# Antibody variants against the PAX-interacting protein 1 BRCT domain

The binder, an antibody Fv, covered a surface of helices, loops and a strand on a BRCT domain of bovine PAX-interacting protein 1, where aromatic and aliphatic side chains lay among charged ones. All structures and binding effects described here were computed, not measured.

Target sequence: VPEEMFKEVKYYAVGDLDPQVIQLLKAGKAKEVSYNALASHIISEDGDNPEVGEAREVFDLPVVKPSWVILSVQCGALLPVNGFSP

Starting design: VH: EVQLVESGGGLVQPGRSLRLSCTASGFTFIPSHISWVRQAPGKGLEWVAEIRTKSKNYHTEYAESVKGRFTISRDDSKSIVYLQMNSLRTEDTALYYCTRMQPAKKRPKKNEPNREMVWGKGTTVTVSS VL: DIQMTQSPSSVSASVGDRVTITCRASQSVDNVLNWYQQKPGKAPKLLIYAAKNLQSGVPSRFSGSGSGTDFTLTISSLQPEDFASYFCQQLDSYPLTFGGGTKVEME

Here is the predicted structure of the unmutated complex.
Amino acid sequence: VPEEMFKEVKYYAVGDLDPQVIQLLKAGKAKEVSYNALASHIISEDGDNPEVGEAREVFDLPVVKPSWVILSVQCGALLPVNGFSP
Amino acid sequence: EVQLVESGGGLVQPGRSLRLSCTASGFTFIPSHISWVRQAPGKGLEWVAEIRTKSKNYHTEYAESVKGRFTISRDDSKSIVYLQMNSLRTEDTALYYCTRMQPAKKRPKKNEPNREMVWGKGTTVTVSS
Amino acid sequence: DIQMTQSPSSVSASVGDRVTITCRASQSVDNVLNWYQQKPGKAPKLLIYAAKNLQSGVPSRFSGSGSGTDFTLTISSLQPEDFASYFCQQLDSYPLTFGGGTKVEME
């Protein structure tokens, strides 16, 4: 994992993340936040969850599948969020 | 009207148990994290516990002072949050508020009733011999 | 745990005075800090969220500033209804700790 590749990522997970995804986020210096409105990114497999809807509509936050984390690490840089929308 | 109403407080002896209830009305309960905050007589505020939403798999957090003794739970179908308080100590004596905390880093794009912070009036727990 | 050190613990002031209350966090809480007003027998009322944003319905004489570890609540011209206790709370990381409070009382 590139050093600090996720340092600007403050994420809010909807549902449980695969432990490997959590490990990648931590290695890249991401920070988990306690509320969706505090996040820079919402990470969710589920696009229909009310917390996802609030994040999109009220706070205009990007929502990405966990695959965004995995593929960004494989590419060595943060990928654009479009294409990972659940 | 948006409301949280606490109940279940009372006088109990040290070592005993008590269960508090927090009933919500007038807002969408399901996407809300709910916390308990207590205030000892003449003292400041202490955050006690929080239960998260279904999307966070109802994960719970506790202040160190209550960890292992208190359990927070919720029943979304009834819009109720519970605080089970076991092994009560005299230092647990306080007015217990339930609250919907809604931290944010910026002003929301639109006014949203589900974003309003809500506090109940509290329920008093007295732990004394 | 993040410790929130609030000062002063009390202040005596007169109507019209400028009152400044500070909170210091033991580690950075970014801007995720709330200020509350509490009157006797009442639940806390949110004044400021995200360090500097005025909650709807709160008079503009209240303002907040700071980020990271040092935060300030200012009442520019104290009014009779402002005699109360004030608390900061960080909501950046669990546990969501409060400052010890500041009682603003009539001189």

Numbering runs sequentially along each chain rather than by an antibody scheme. Binder residues are labelled heavy-chain or light-chain, and all others belong to the target. Each design added a mutation to the reference, the best design up to that point, and was compared with it.

## CDR-H3 and CDR-L3

Heavy-chain P103Y replaced a proline that rested against the target's Tyr35 and Leu38. The model expected binding to fall. The tyrosine could not be placed reliably, so crowding by its ring was only a possible explanation.

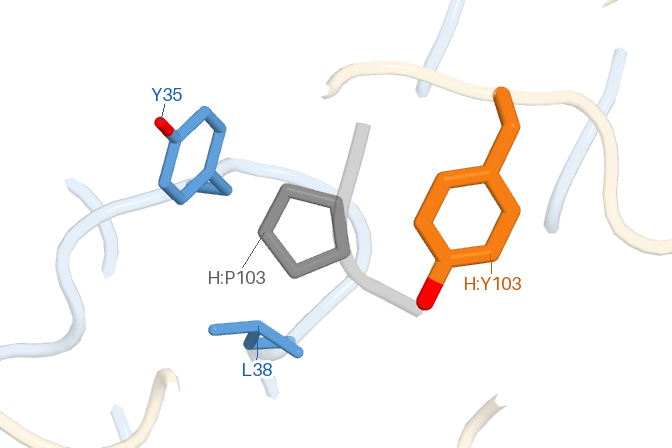
Heavy-chain P103Y is laid onto the earlier pose beside Tyr35 and Leu38, with the old side chain gray, the new one orange and target residues blue. Here and below, any dashes link polar atoms that lie close in one sampled model; a bond that most other predictions lack is treated as absent in the text.

Light-chain Y94F removed the hydroxyl from a ring that touched Ser34. Much tighter binding was computed, and this design became the reference. The phenylalanine reached both Ser34 and Tyr35, while heavy-chain Lys105 gained a backbone-to-backbone hydrogen bond with Ala37. A wholly nonpolar ring may have settled more easily beside Tyr35.

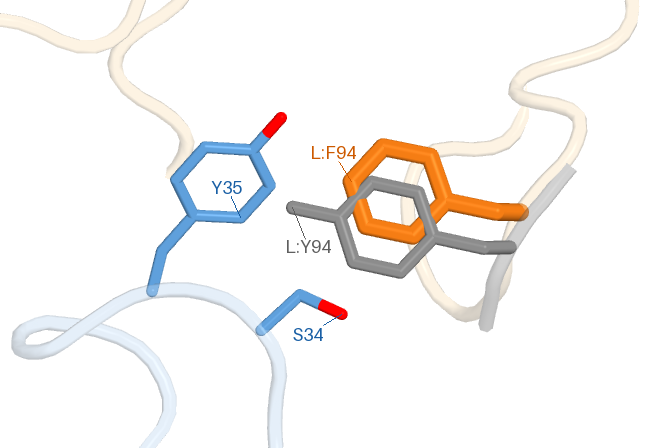
Light-chain Y94F is shown with target Ser34 and Tyr35.

Heavy-chain P103I put a branched side chain in place of the proline against Tyr35 and Leu38. It probably impaired binding severely. Isoleucine kept both contacts, but heavy-chain Lys106 left Phe59, suggesting that bulk near the backbone disturbed the loop.

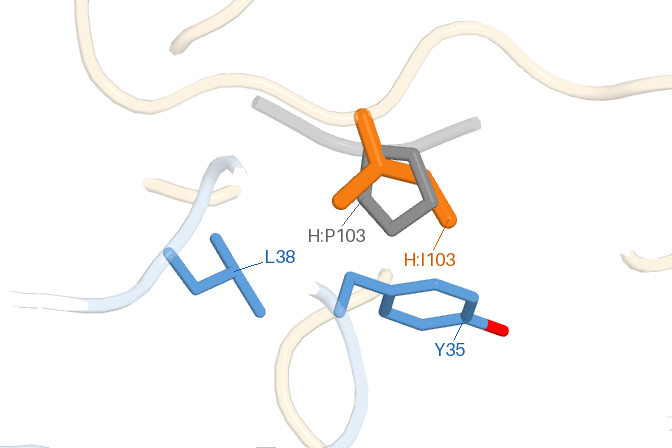
Heavy-chain P103I is shown with target Tyr35 and Leu38.

Heavy-chain R107M replaced an arginine that only grazed Phe59. The variant was predicted to bind about as tightly as the reference and was not kept. The methionine found no lasting partner; elsewhere, heavy-chain Met101 met Tyr35 and heavy-chain Arg115 left Phe59. The mutated position seemed to contribute little.

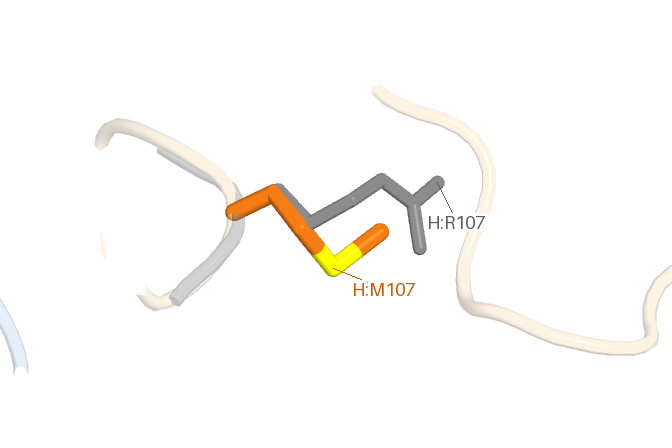
Heavy-chain R107M is shown with no target residue near enough to draw.

## The heavy-chain loops along Tyr35 and the Pro50 helix

Heavy-chain P31T changed a CDR-H1 proline lying against Pro50 and Glu51. With this mutation the modelled complex strengthened, and the design became the reference. Threonine kept both contacts and added a hydrogen bond to Glu54, a plausible source of the gain. Heavy-chain Ile30 and Met101 also met Pro50 and Tyr35, respectively, although CDR-H3 lost some contact with Val58 and Phe59.

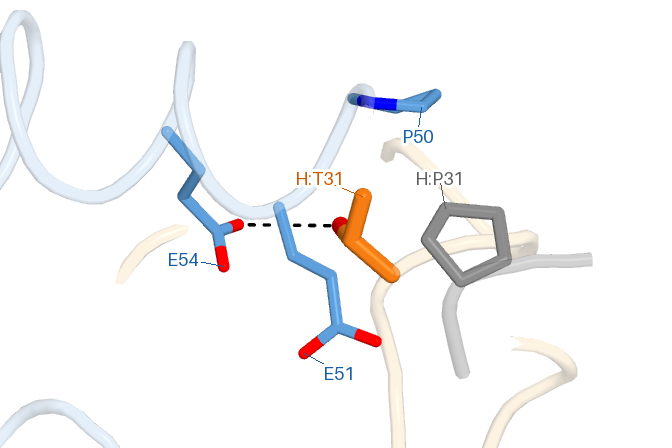
Heavy-chain P31T is shown with target Pro50, Glu51 and Glu54.

Heavy-chain P103A removed the proline ring beside Tyr35 and Leu38. The model expected binding to hold, and proline stayed. Alanine touched the same residues, while heavy-chain Lys105 moved near the like-charged Lys10. Taken with the tyrosine and isoleucine results, this suggested that small size mattered more than the ring itself.

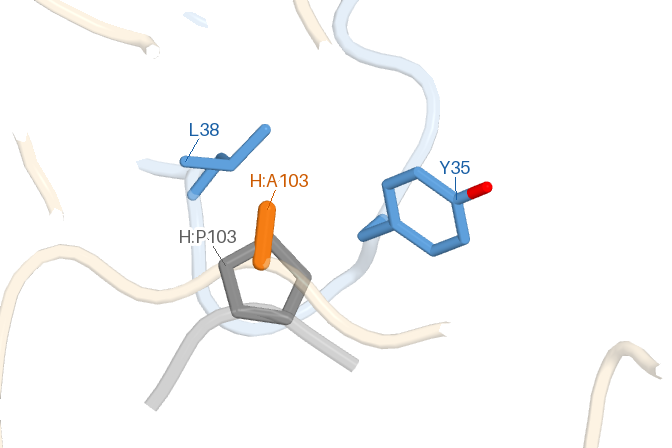
Heavy-chain P103A is shown with target Tyr35 and Leu38.

Heavy-chain M101L exchanged a CDR-H3 methionine that leaned on Tyr35. Tighter binding was computed, making this the reference. Leucine had no persistent target contact, but heavy-chain Glu112 and Arg115 regained Val58 and Phe59, respectively, and light-chain Asp30 formed a salt bridge with Lys10. The benefit was probably indirect, perhaps through the loop's shape.

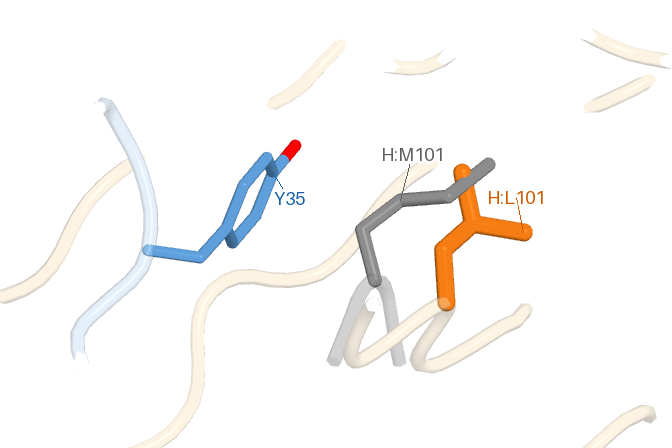
Heavy-chain M101L is shown with target Tyr35.

Heavy-chain R52Q replaced a CDR-H2 arginine that lay along Ser34 and hydrogen-bonded to its backbone. It probably impaired binding greatly. The shorter glutamine scarcely reached Ser34, and contacts with Pro50, Glu51 and Glu54 were lost elsewhere. These losses apparently outweighed new CDR-H3 contacts with Phe59.

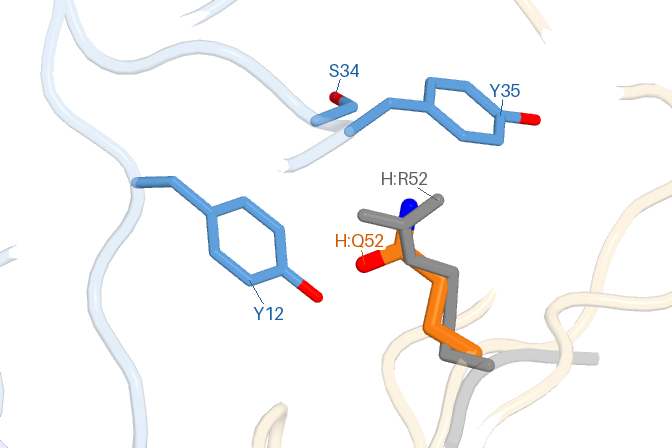
Heavy-chain R52Q is shown with target Tyr12, Ser34 and Tyr35.

Heavy-chain A104M lengthened a CDR-H3 side chain that just brushed Ala37 and Leu38. The modelled variant bound about as tightly as the reference and was not carried forward. Methionine made equally faint contact, so its length seemed to add little, even though the loop gained contacts with Val58 and Phe59.

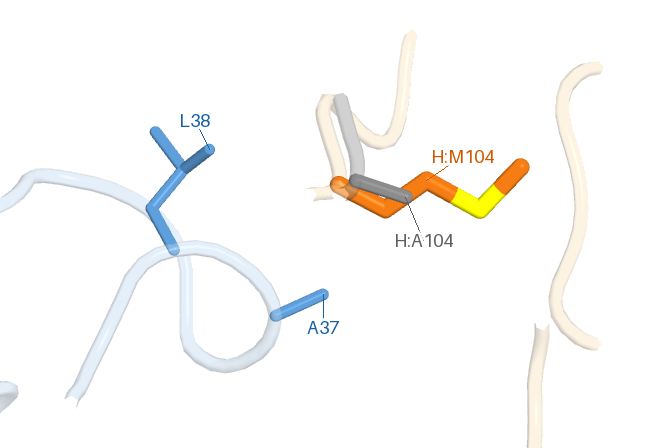
Heavy-chain A104M is shown with target Ala37 and Leu38.

Heavy-chain T53E replaced a CDR-H2 threonine that touched Glu51 and hydrogen-bonded to it. Owing to this mutation, the predicted complex weakened. The glutamate put a negative charge beside Glu51, and CDR-H1 lost contacts along the same helix. Repulsion in place of a hydrogen bond was the likely cause.

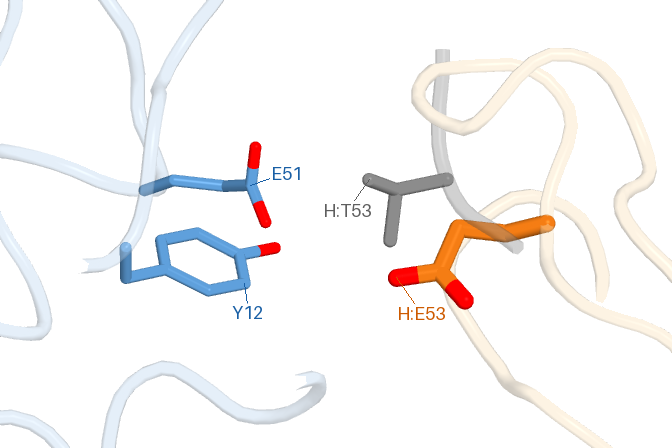
Heavy-chain T53E is shown with target Tyr12 and Glu51.

Heavy-chain I30L moved the branch point of a side chain resting on Pro50. The model expected binding to fall. Leucine made no stable contact with the target, suggesting that reaching Pro50 depended on shape as well as hydrophobicity.

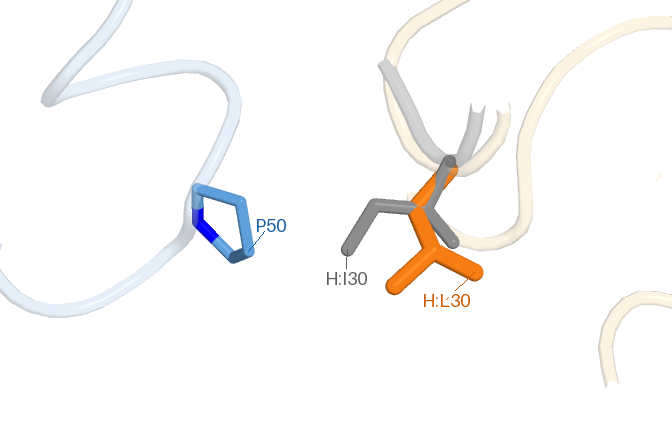
Heavy-chain I30L is shown with target Pro50.

## Around Leu38, Tyr35 and Phe59

Light-chain V32F enlarged a CDR-L1 valine that touched Leu38. Weaker binding was computed. The ring reached Lys10, Lys31, Val33 and Leu38, and other binder residues closed on Tyr35. However, heavy-chain Arg52 no longer lay against Ser34, nor heavy-chain Lys105 against Leu38. The larger side chain may have gained its contacts at the expense of the existing fit.

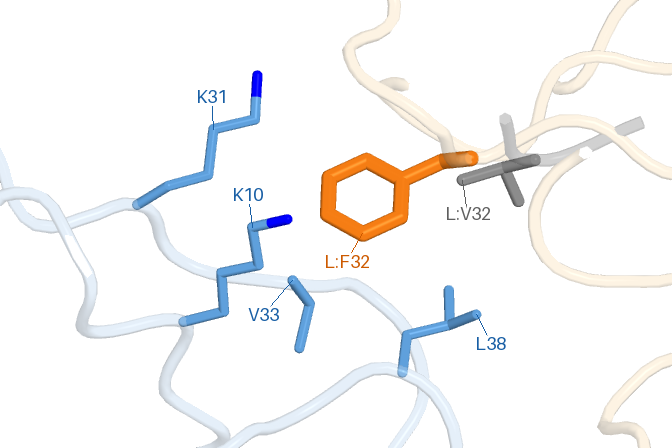
Light-chain V32F is shown with target Lys10, Lys31, Val33 and Leu38.

Heavy-chain E50L replaced a CDR-H2 glutamate that sat against Tyr35 and hydrogen-bonded to it. It probably impaired binding sharply. Leucine hardly met Tyr35, and its side chain could not accept a hydrogen bond from the tyrosine hydroxyl, which likely explained the loss.

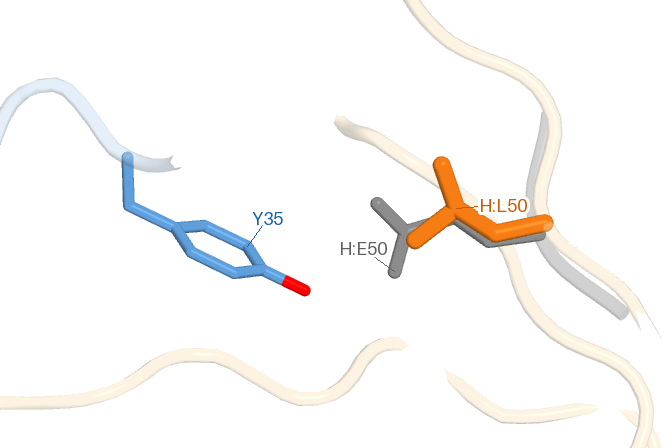
Heavy-chain E50L is shown with target Tyr35.

Heavy-chain R115L changed a CDR-H3 arginine lying across Val58 and Phe59. The variant was predicted to bind less tightly than the reference. The binder shifted, bringing the leucine onto Ala37 and Leu38. Heavy-chain Arg100 gained a salt bridge with Glu54, but CDR-H2 lost hydrogen bonds to Gly15 and Asp16. The original arginine may have helped hold the binder's orientation.

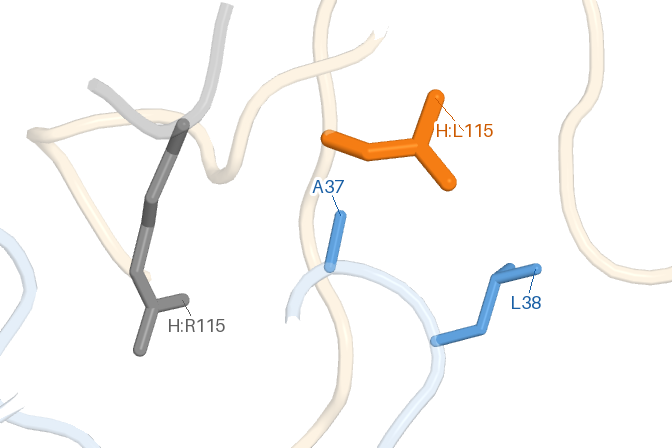
Heavy-chain R115L is shown with target Ala37 and Leu38, with the old binder laid onto the new pose.

## CDR-H1 and CDR-H2 at Glu54 and Ser34

Heavy-chain T31K replaced the threonine that touched Pro50 and Glu51 and hydrogen-bonded to Glu54. With this mutation, the modelled complex weakened greatly. Lysine lay against Pro50 and Glu54 but formed neither that hydrogen bond nor a salt bridge. Since proline had also fared worse than threonine, the site seemed to favor a compact hydrogen-bond donor.

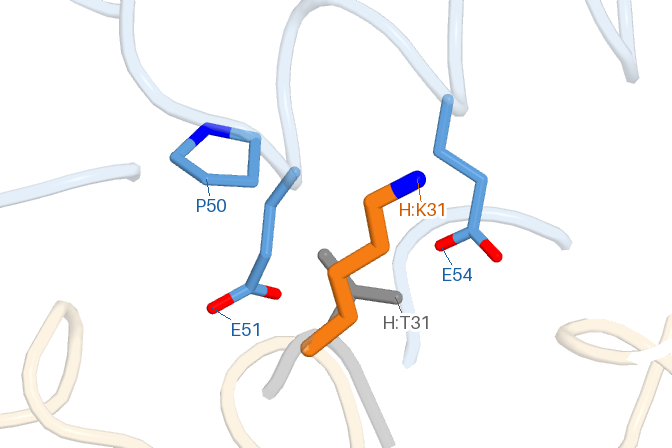
Heavy-chain T31K is shown with target Pro50, Glu51 and Glu54.

Heavy-chain R52Y put an aromatic ring in place of the arginine that lay along Ser34 and bonded to its backbone. The model expected binding to fall steeply. Tyrosine kept the hydrogen bond but lost the close packing, while new contacts with Tyr12, Tyr35 and Asp60 appeared elsewhere. The contacts did not explain so large a drop, although the glutamine result also hinted that arginine's reach or charge mattered.

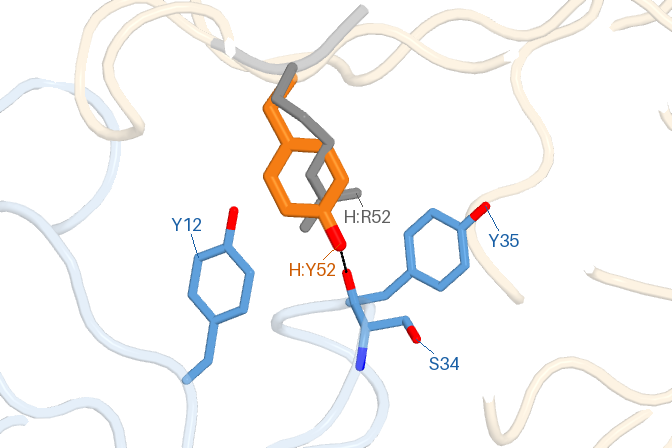
Heavy-chain R52Y is shown with target Tyr12, Ser34 and Tyr35.

## The whole interface

The best design carried light-chain Y94F with heavy-chain P31T and M101L. Its predicted binding was far better than that of the starting design, and its interface was modelled with confidence.

Final design: VH: EVQLVESGGGLVQPGRSLRLSCTASGFTFITSHISWVRQAPGKGLEWVAEIRTKSKNYHTEYAESVKGRFTISRDDSKSIVYLQMNSLRTEDTALYYCTRLQPAKKRPKKNEPNREMVWGKGTTVTVSS VL: DIQMTQSPSSVSASVGDRVTITCRASQSVDNVLNWYQQKPGKAPKLLIYAAKNLQSGVPSRFSGSGSGTDFTLTISSLQPEDFASYFCQQLDSFPLTFGGGTKVEME

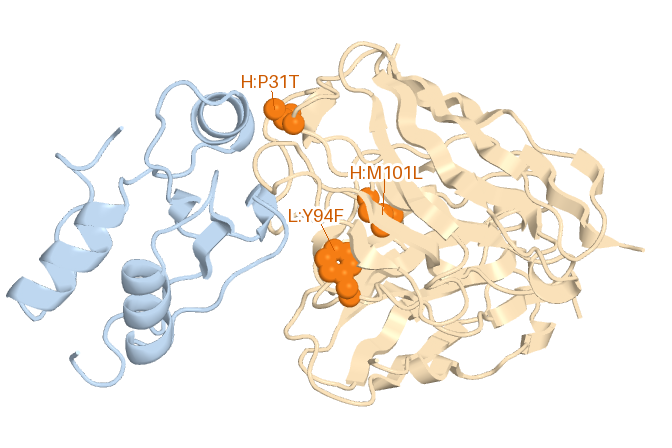
The final complex is shown with the target pale blue, the binder pale orange and side chains that differ from the start as orange spheres.

At Ser34 and Tyr35, the predictions favored heavy-chain Glu50 as a hydrogen-bond acceptor, heavy-chain Arg52 along the target backbone and a nonpolar ring at light-chain 94. Along the helix bearing Pro50, Glu51 and Glu54, they favored heavy-chain Ile30 and short hydroxyl side chains at heavy-chain 31 and 53. Beside Leu38, compact residues did best: proline or alanine at heavy-chain 103 and valine at light-chain 32. Heavy-chain Arg115 was preferred across Val58 and Phe59, with heavy-chain Leu101 apparently helping indirectly, while heavy-chain 104 and 107 tolerated methionine.

The predictions disfavored extra bulk beside Leu38, a negative charge next to Glu51, lysine at heavy-chain 31 and the loss of the hydrogen bond to Tyr35. Added contacts around Phe59 did not make up for losses at Ser34 or along the Pro50 end of the helix.